User: The target is a GNAT family acetyltransferase from an unclassified Amycolatopsis: MVEGTAGQWWAEALGFRPVRTIVRQVLVLADVDGPDGSRWEVEVPAGYRLRRLRAAEAESRSQALKQRVVVAVHEESGEVAGFTETCVHPRRPDWGYQRDTAVLAAHRGHGLGRCLKADMARWLVADCPALERISTTTGAENTHMIRVNEAVGYVTLRSMIAMQLPVGTERFNGDQ

The starting design is a 63-residue minibinder: MKSFAKLFVYAKDDEEIPESLLASIKTEKDLKDFIQKHPNVEFVPIDDESMEILLDVEDEINS

Predicted complex (target, then binder):
Amino acid sequence: MVEGTAGQWWAEALGFRPVRTIVRQVLVLADVDGPDGSRWEVEVPAGYRLRRLRAAEAESRSQALKQRVVVAVHEESGEVAGFTETCVHPRRPDWGYQRDTAVLAAHRGHGLGRCLKADMARWLVADCPALERISTTTGAENTHMIRVNEAVGYVTLRSMIAMQLPVGTERFNGDQ
Amino acid sequence: MKSFAKLFVYAKDDEEIPESLLASIKTEKDLKDFIQKHPNVEFVPIDDESMEILLDVEDEINS
């Protein structure tokens, strides 16, 4: 008996599939408790240090996203213990986008996620004077990440609906 | 090679956007028209390619 396969075909035939609920969180940089930075004054845990890394600009003169990464390095082992990444597009300098944040399992429980995001916020304020807001998407079930984001000043908003839009394909060169 | 803009849709007010209305958006022109008609809706791109597509559409509105 192939129970799992039968269940999969049934779900697909009826259109049932897991629905991922995605919550929006937004950080309005001017609304955080001050350039005095008390909310972002998060000490780096003992045994770790942070490094700020920028992606090298592509070889072309592209308007590609400006990517920033903050990594936490475990001093004793030299291992990258965690990171957070944001990007800012030069055509929309007032919005930033929080991308991935991850902390390796062995290094969890030290508050690295919060300290990484606090350092990123300080960096963005200092480095991107036109930046006003950072948007992030977080699965509703990831309550830990939601709380970490709130701790650095993100406001949790309503869920969002996913959509896809097919865009123009490359044009064929016009010979028949 | 075919590309997709992969977007999240956020209504700034509490009004729910019907999925059938979103399903009617099939082209970049439809997206442009929708953005102009629904200023309380924001589109959030999920990756770099989708961001470029969305920005191109938005820039056409302002051109």
């Amino acid at each position: 008996m192939v129970e799992g396969t039968a269940g999969q075909w049934w779900a697909e035939a009826l259109g049932f599939r897991p629905v991922r609920t995605i919550v929006r969180q937004v950080l309005v940089l001017a609304d955080v408790d001050g350039p005095d930075g008390s909310r972002w004054e998060v000490e780096v845990p003992a045994g770790y240090r942070l490094r700020r890394l920028r992606a090298a600009e592509a070889e072309s003169r592209s308007q590609a996203l400006k990517q920033r990464v903050v990594v936490a390095v475990h001093e004793e082992s030299g291992e990258v213990a965690g990171f957070t990444e944001t990007c800012v597009h030069p055509r929309r300098p007032d919005w930033g986008y929080q991308r991935d944040t991850a902390v390796l399992a062995a290094h969890r429980g030290h508050g690295l996620g919060r300290c990484l995001k606090a350092d990123m916020a300080r960096w963005l304020v200092a480095d991107c004077p036109a930046l006003e807001r950072i948007s992030t998407t977080t699965g509703a079930e990831n309550t830990h990440m939601i709380r970490v984001n709130e701790a650095v000043g993100y406001v949790t908003l309503r869920s969002m609906i996913a959509m896809q839009l097919p865009v123009g394909t490359e044009r064929f060169n016009g010979d028949q | 090679m075919k590309s997709f803009a992969k977007l999240f849709v956020y209504a700034k007010d509490d009004e729910e956007i019907p999925e059938s209305l979103l399903a009617s958006i099939k082209t970049e022109k439809d997206l442009k028209d929708f953005i102009q008609k629904h200023p309380n809706v924001e589109f959030v791109p999920i990756d770099d390619e989708s961001m470029e597509i969305l920005l191109d559409v938005e820039d056409e509105i302002n051109s």

Where does it sit?

Model: Its first strand pairs with the target's Ile161–Leu165 stretch, near target Ile22, Arg24 and Arg158. Its third helix lies against target His89, Arg91, Arg92 and Tyr97. All structures and outcomes here are computed, and no affinity measurement supports them. Each candidate is compared with the baseline, the best design so far.

User: Binder Tyr10 rests against target Arg24, Leu157, Arg158 and Met160. Is predicted binding stronger or weaker with Tyr10→Gly?

Model: Stronger, and this becomes the baseline. Gly10 only grazes the target, but binder Lys12 and Glu42 now contact target Arg158, Glu42 through a salt bridge, while binder Asp13 and Asp14 release it. Removing the ring may let that arginine settle differently.

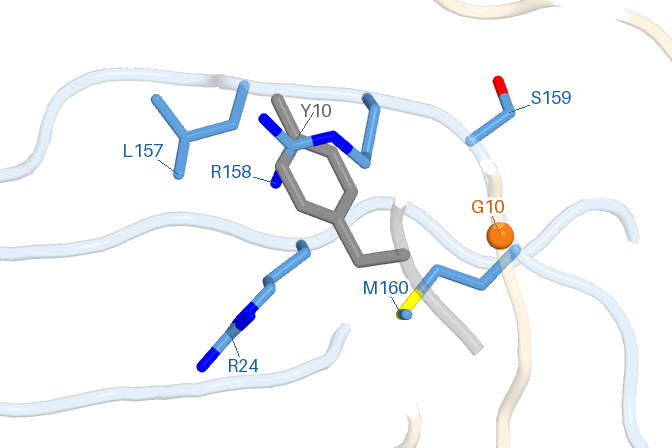
Tyr10→Gly near target Arg24, Arg158 and Met160, with the old side chain gray, the new one orange and target residues blue. These views use one predicted model apiece and draw its polar contacts as dashes; only those that persist from model to model count as bonds in the text.

User: Binder Gly10 skims target Arg158 to Met160, while Glu28 touches target Val167 and pairs with Arg171. Does Gly10→Tyr + Glu28→Gln gain or lose predicted affinity?

Model: It loses a great deal. Tyr10 hydrogen-bonds to target Arg24, but Gln28 has no lasting partner, and binder Lys12 and Glu42 no longer lean on target Arg158. Undoing the glycine probably contributes, though the lost charge could too.

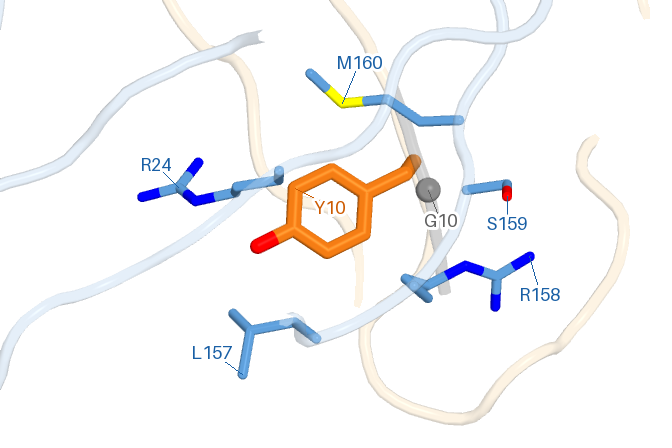
Gly10→Tyr beside target Arg24, Arg158 and Met160.

User: Binder Glu58 forms a salt bridge with target Arg92. What affinity change is expected from Glu58→Leu?

Model: A decrease. Leu58 hardly reaches the arginine, and the missing charge pair is the likely cost.

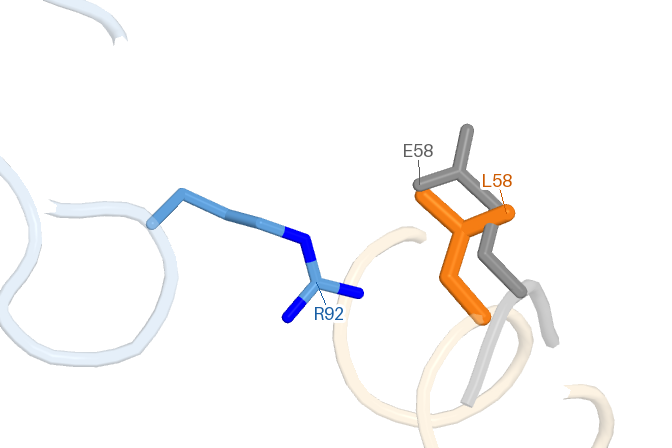
Glu58→Leu beside target Arg92.

User: Binder Ala5 makes a backbone hydrogen bond with target Leu165, and His38 has no stable contact. Is Ala5→Ser + His38→Asn likely to hurt the interaction?

Model: Yes, it likely does. Ser5 keeps the bond and Asn38 stays off the target. Small contacts come and go elsewhere, without clearly explaining the loss.

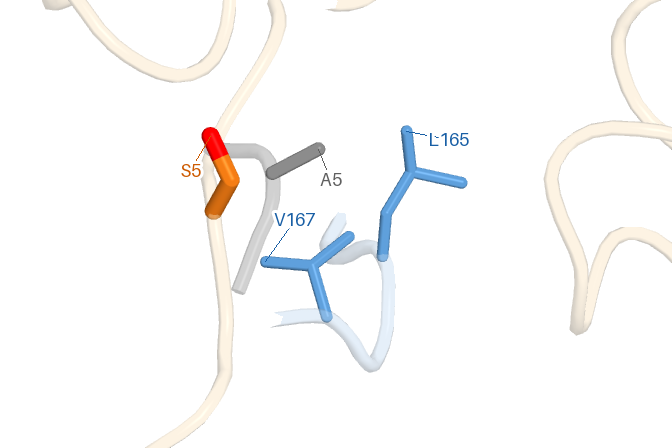
Ala5→Ser near target Leu165 and Val167.

User: Binder Lys6 lies against target Gln164. Should Lys6→His bind more strongly or more weakly?

Model: Much more weakly, by prediction. His6 still lies against Gln164, so the contacts leave the drop unexplained.

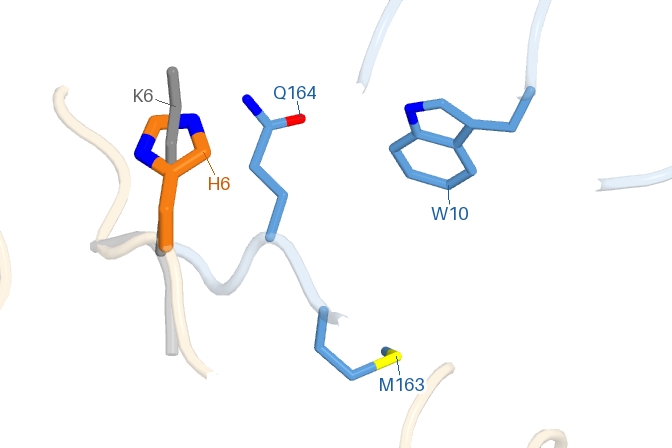
Lys6→His near target Trp10, Met163 and Gln164.

User: Binder Phe4 covers target Gln164 to Pro166, and Phe8 nestles among target Ile22, Thr137, Met160 and Ala162. Val9 touches target Met163 and bonds to the Ile161 backbone. Does Phe4→Tyr + Phe8→Ala + Val9→Ala gain or lose modelled affinity?

Model: It loses heavily, and no reliable placement emerges. The alanines plausibly strip away too much hydrophobic surface, but the three substitutions cannot be separated here.

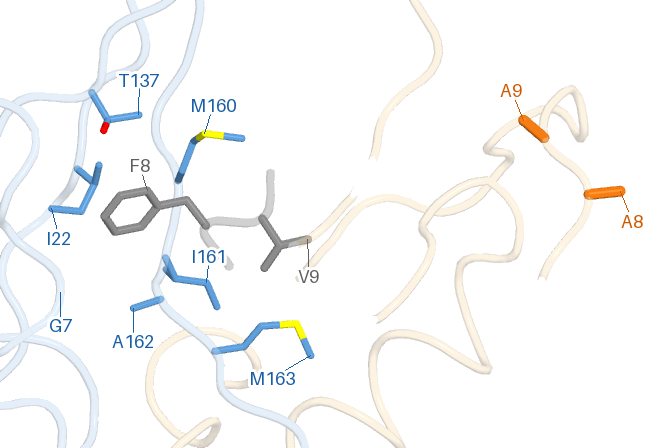
Phe8→Ala + Val9→Ala, overlaid on the earlier pose, near target Ile22, Thr137 and Met160 to Met163.

User: Binder Ile53 touches target Val167. What is the expected affinity change for Ile53→Glu?

Model: None to speak of, so the baseline stands. Glu53 still touches Val167, suggesting that this contact does not need a hydrophobic residue.

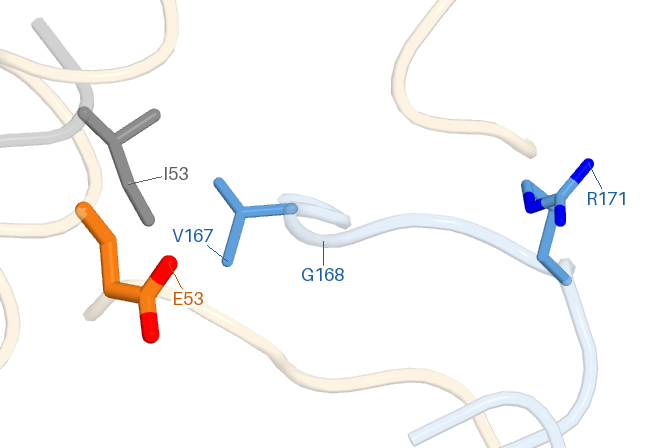
Ile53→Glu near target Val167, Gly168 and Arg171.

User: Binder Glu28 touches target Val167 and pairs with Arg171. Is Glu28→Tyr likely to hurt?

Model: No, the interaction probably stays the same, and the substitution is not kept. Tyr28 lies against target Val167, Glu170 and Arg171, so ring contact may compensate for the salt bridge.

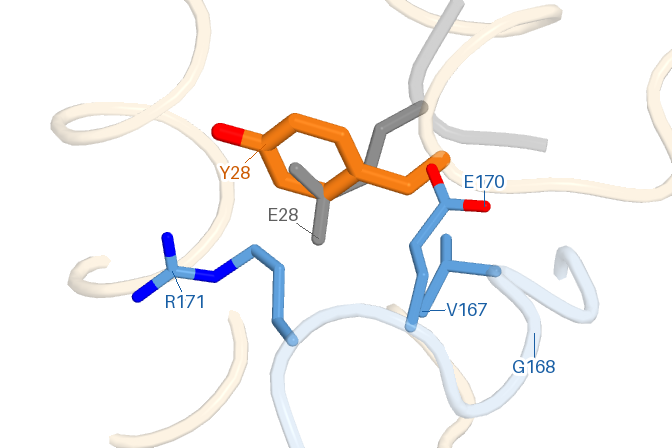
Glu28→Tyr near target Val167, Glu170 and Arg171.

User: Binder Ala5 bonds to target Leu165, Glu42 bridges target Arg24 and Arg158, and Leu55 meets target His89, Arg91 and Arg92. Is predicted binding stronger or weaker with Ala5→Met + Glu42→Leu + Leu55→Gln?

Model: Far weaker, and the binder shifts. Met5 bonds to the backbone of target Met163 instead, Leu42 moves to target Val28 and Val155, and Gln55 only brushes Arg92. Altered strand pairing and lost salt bridges could both matter.

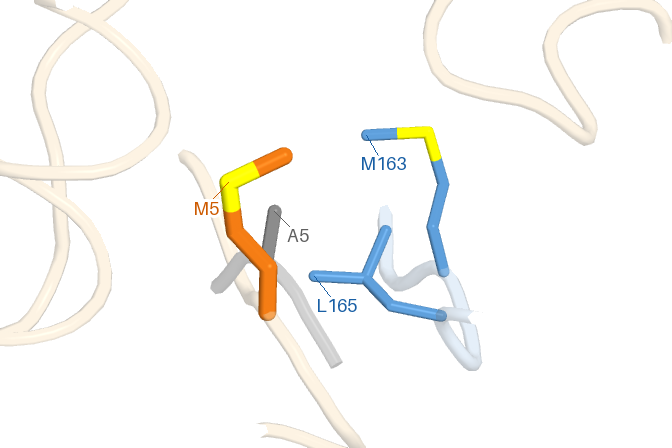
Ala5→Met near target Met163 and Leu165, with the old binder overlaid on the new pose.

User: Binder Gly10 skims target Arg158 to Met160, Lys12 touches and hydrogen-bonds to target Arg158, and Glu42 bridges Arg24 and Arg158. Does Gly10→Ile + Lys12→Gln + Glu42→Asp gain or lose predicted affinity?

Model: It loses a lot, with a shifted pose. Ile10 meets target Met160, Gln12 scarcely reaches Arg158, and the shorter Asp42 pairs only with Arg24. A loosened hold on Arg158 is a plausible cause.

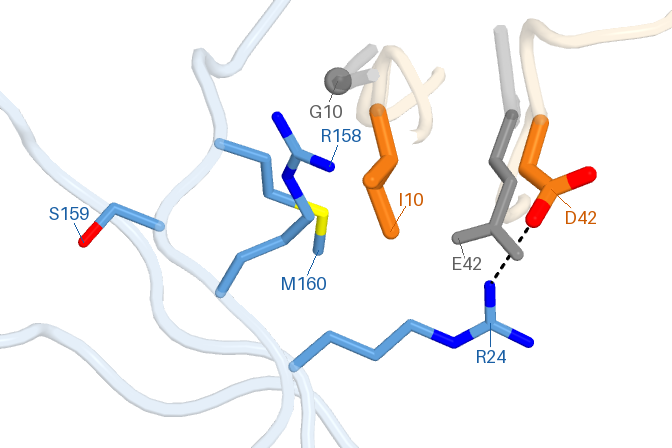
Gly10→Ile + Glu42→Asp near target Arg24, Arg158 and Met160.

User: Binder Ile53 touches target Val167, Leu55 meets target His89, Arg91 and Arg92, and Asp56 bridges Arg91 and Arg171. What affinity change is expected from Ile53→Val + Leu55→Val + Asp56→Glu?

Model: A large decrease, with no dependable pose. The substitutions look conservative, but valine favors helices poorly, and together they may unsettle the third helix.

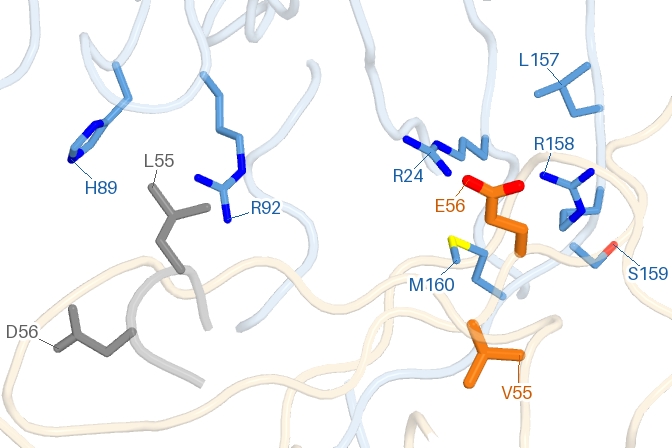
Leu55→Val + Asp56→Glu, overlaid on the earlier pose, with target Arg24, His89, Arg92 and Arg158.

User: Binder Phe4 covers target Gln164 to Pro166, and Glu58 pairs with target Arg92. Is Phe4→Ile + Glu58→Leu likely to hurt?

Model: Yes, it likely hurts. Ile4 keeps Gln164 and Pro166 but misses Leu165, and Leu58 gives up the salt bridge. Glu58→Leu alone has a similar predicted cost, so Ile4 may matter little.

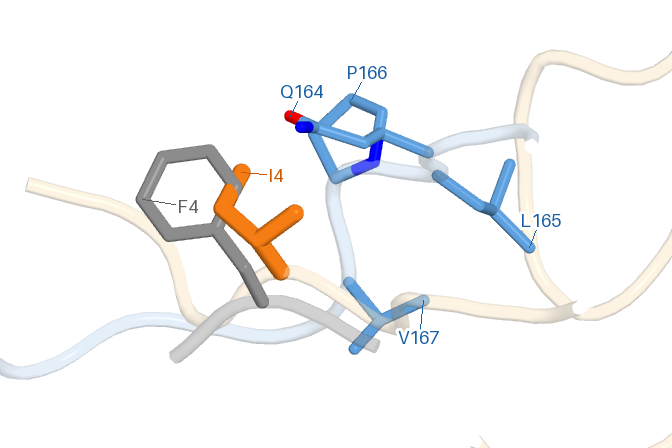
Phe4→Ile beside target Gln164 to Val167.

User: Binder Phe8 sits among target Ile22, Thr137, Met160 and Ala162, and Gly10 skims Arg158 to Met160. Is modelled binding stronger or weaker with Phe8→Arg + Gly10→Tyr?

Model: Much weaker, and the binder's position becomes uncertain. Arginine brings charge to a largely nonpolar patch, while tyrosine reverses the earlier gain. Either could contribute.

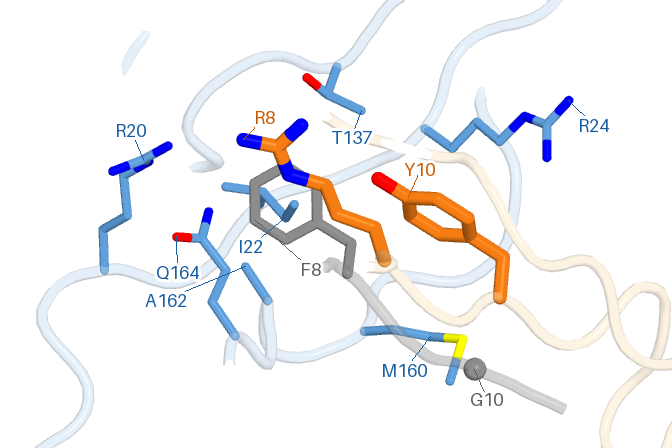
Phe8→Arg + Gly10→Tyr near target Ile22, Arg24, Thr137 and Met160.

User: Binder Ser3 makes a backbone hydrogen bond with target Val167. Does Ser3→Thr gain or lose predicted affinity?

Model: Neither; it is about equal, and serine stays. Thr3 keeps that bond, touches Val167 and adds a backbone bond to target Gly168. Extra contact at this edge apparently buys little.

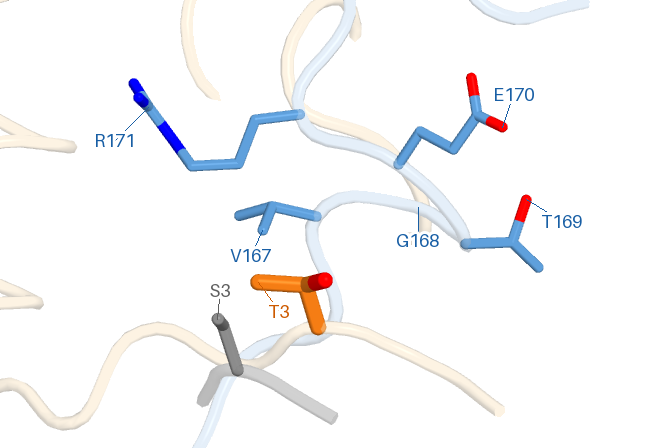
Ser3→Thr beside target Val167 to Arg171.

User: Binder Ala5 bonds to target Leu165, Ile25 touches that same leucine, and Glu58 pairs with target Arg92. What affinity change is expected from Ala5→Ser + Ile25→Leu + Glu58→Tyr?

Model: A large decrease. Ser5 keeps its bond, Leu25 moves to target Met163, and Tyr58 only grazes Arg92, which also loses its salt bridge with binder Asp59. Leaving that arginine unpaired probably accounts for part of the drop.

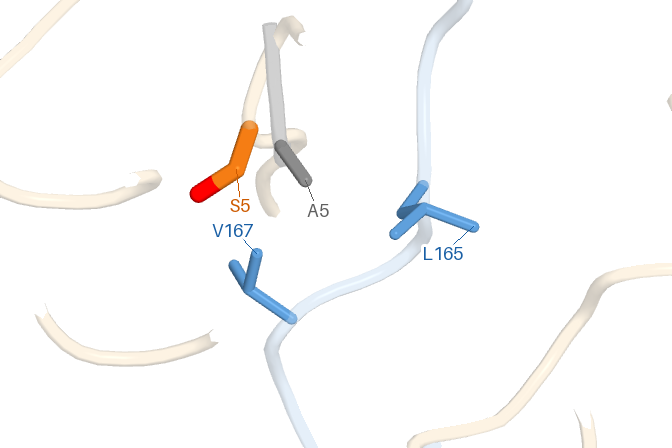
Ala5→Ser near target Leu165 and Val167.

User: Binder Leu7 bonds to the backbone of target Met163, Ile25 touches target Leu165, and Glu28 meets target Val167 and Arg171. Is Leu7→Ala + Ile25→Arg + Glu28→Ala likely to hurt?

Model: Yes, severely by prediction, and no trustworthy pose remains. Replacing two hydrophobic side chains may undermine the binder's core or its contact with the target strand, though no single substitution can be blamed.

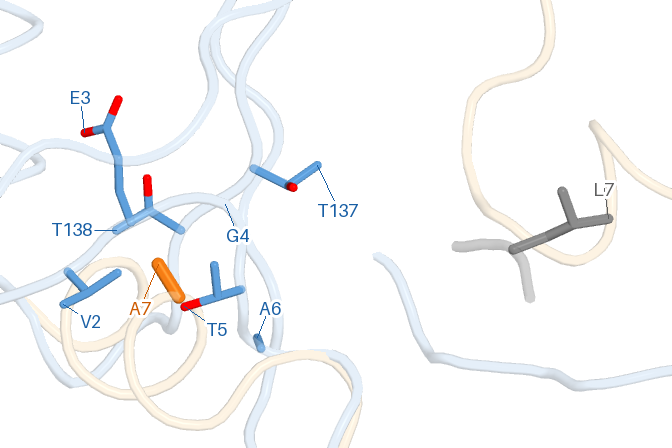
Leu7→Ala, overlaid on the earlier pose, with target Val2 to Ala6, Thr137 and Thr138.

User: Binder Leu7 bonds to target Met163, Ile46 has no stable contact, and Leu55 meets target His89, Arg91 and Arg92. Is predicted binding stronger or weaker with Leu7→Phe + Ile46→Leu + Leu55→Phe?

Model: Stronger, and all three enter the baseline. Phe7 keeps the backbone bond, Leu46 stays off the target, and Phe55 lies against His89 and Arg92. Binder Pro45 also reaches target Tyr97. An aromatic ring may suit the flat histidine and arginine groups, but the credit belongs to the set.

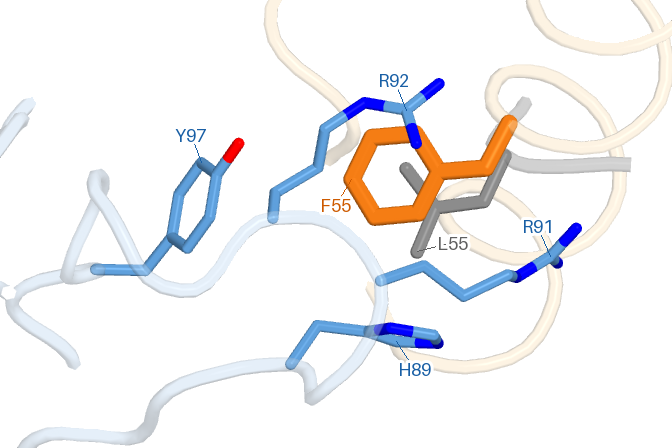
Leu55→Phe near target His89, Arg91, Arg92 and Tyr97.

User: Binder Phe4 covers target Gln164 to Pro166, and Lys6 now just brushes target Met163 and Gln164. Does Phe4→Tyr + Lys6→His gain or lose predicted affinity?

Model: It gains, and becomes the baseline. Tyr4 rests on Gln164 and Pro166, His6 contacts Gln164, and binder Glu42 adds contact with target Arg24. Lys6→His alone fares far worse on the earlier baseline, so its effect seems to depend on Tyr4 or the other changes. The contacts do not show why.

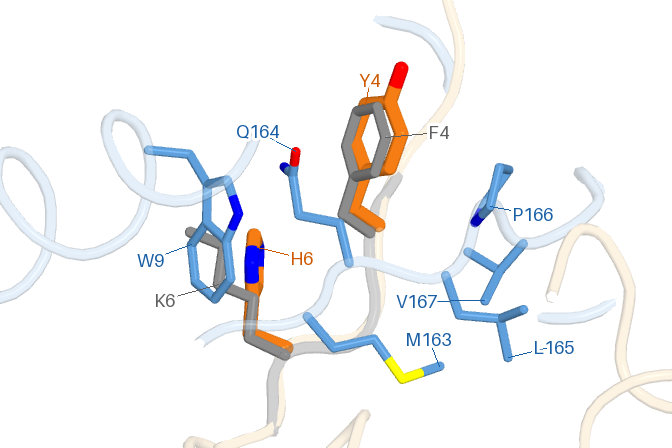
Phe4→Tyr + Lys6→His beside target Met163 to Val167.

User: Binder Glu42 bridges target Arg24 and Arg158, Glu52 bonds to target His89 and Arg91, and Asp56 bridges Arg91 and Arg171. What affinity change is expected from Glu42→Gln + Glu52→Tyr + Asp56→Ser?

Model: A large decrease, without a convincing pose. Three acids that face arginines disappear together, which probably removes much of the electrostatic match.

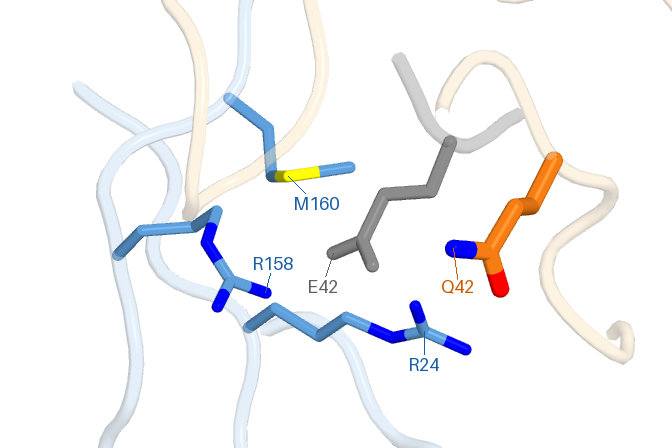
Glu42→Gln, overlaid on the earlier pose, near target Arg24, Arg158 and Met160.

User: Which design is best overall?

Model: The one carrying Phe4→Tyr + Lys6→His + Leu7→Phe + Tyr10→Gly + Ile46→Leu + Leu55→Phe. It is predicted to bind far better than the start, with a confidently modelled interface: MKSYAHFFVGAKDDEEIPESLLASIKTEKDLKDFIQKHPNVEFVPLDDESMEILFDVEDEINS

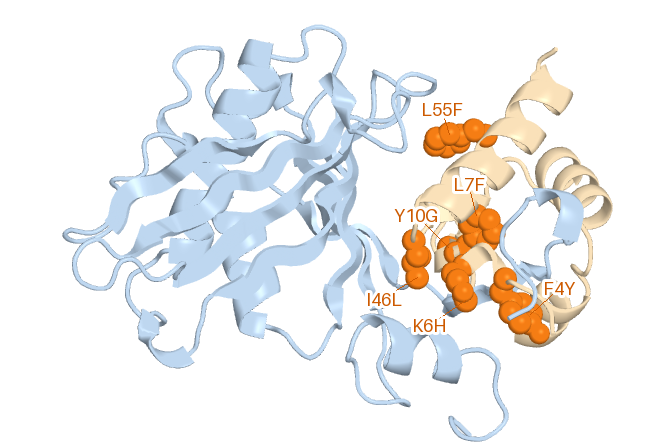
The final complex, with the target pale blue, the binder pale orange and side chains that differ from the start as orange spheres.

User: What does this target want from a binder?

Model: The predictions favor a strand whose backbone, at binder positions 3, 5, 7 and 9, pairs with target Val167, Leu165, Met163 and Ile161. Along it they favor Phe8 in the patch around target Ile22 and Met160, hydrophobic residues at 7 and 9, and glycine at 10. Tyr4 with His6, and Phe7 with Leu46 and Phe55, are supported only as sets.

They also favor acids facing the target's arginines: binder Glu42 for Arg24 and Arg158, Glu52 and Asp56 for Arg91, and Glu58 and Asp59 for Arg92. Of these, only Glu58 is tested alone. Binder positions 3, 28 and 53 each tolerate a substitution.

The predictions argue against bulk at position 10, neutralizing those acids, and shrinking or charging the hydrophobic residues along the paired strand, though much of that evidence comes from combined substitutions.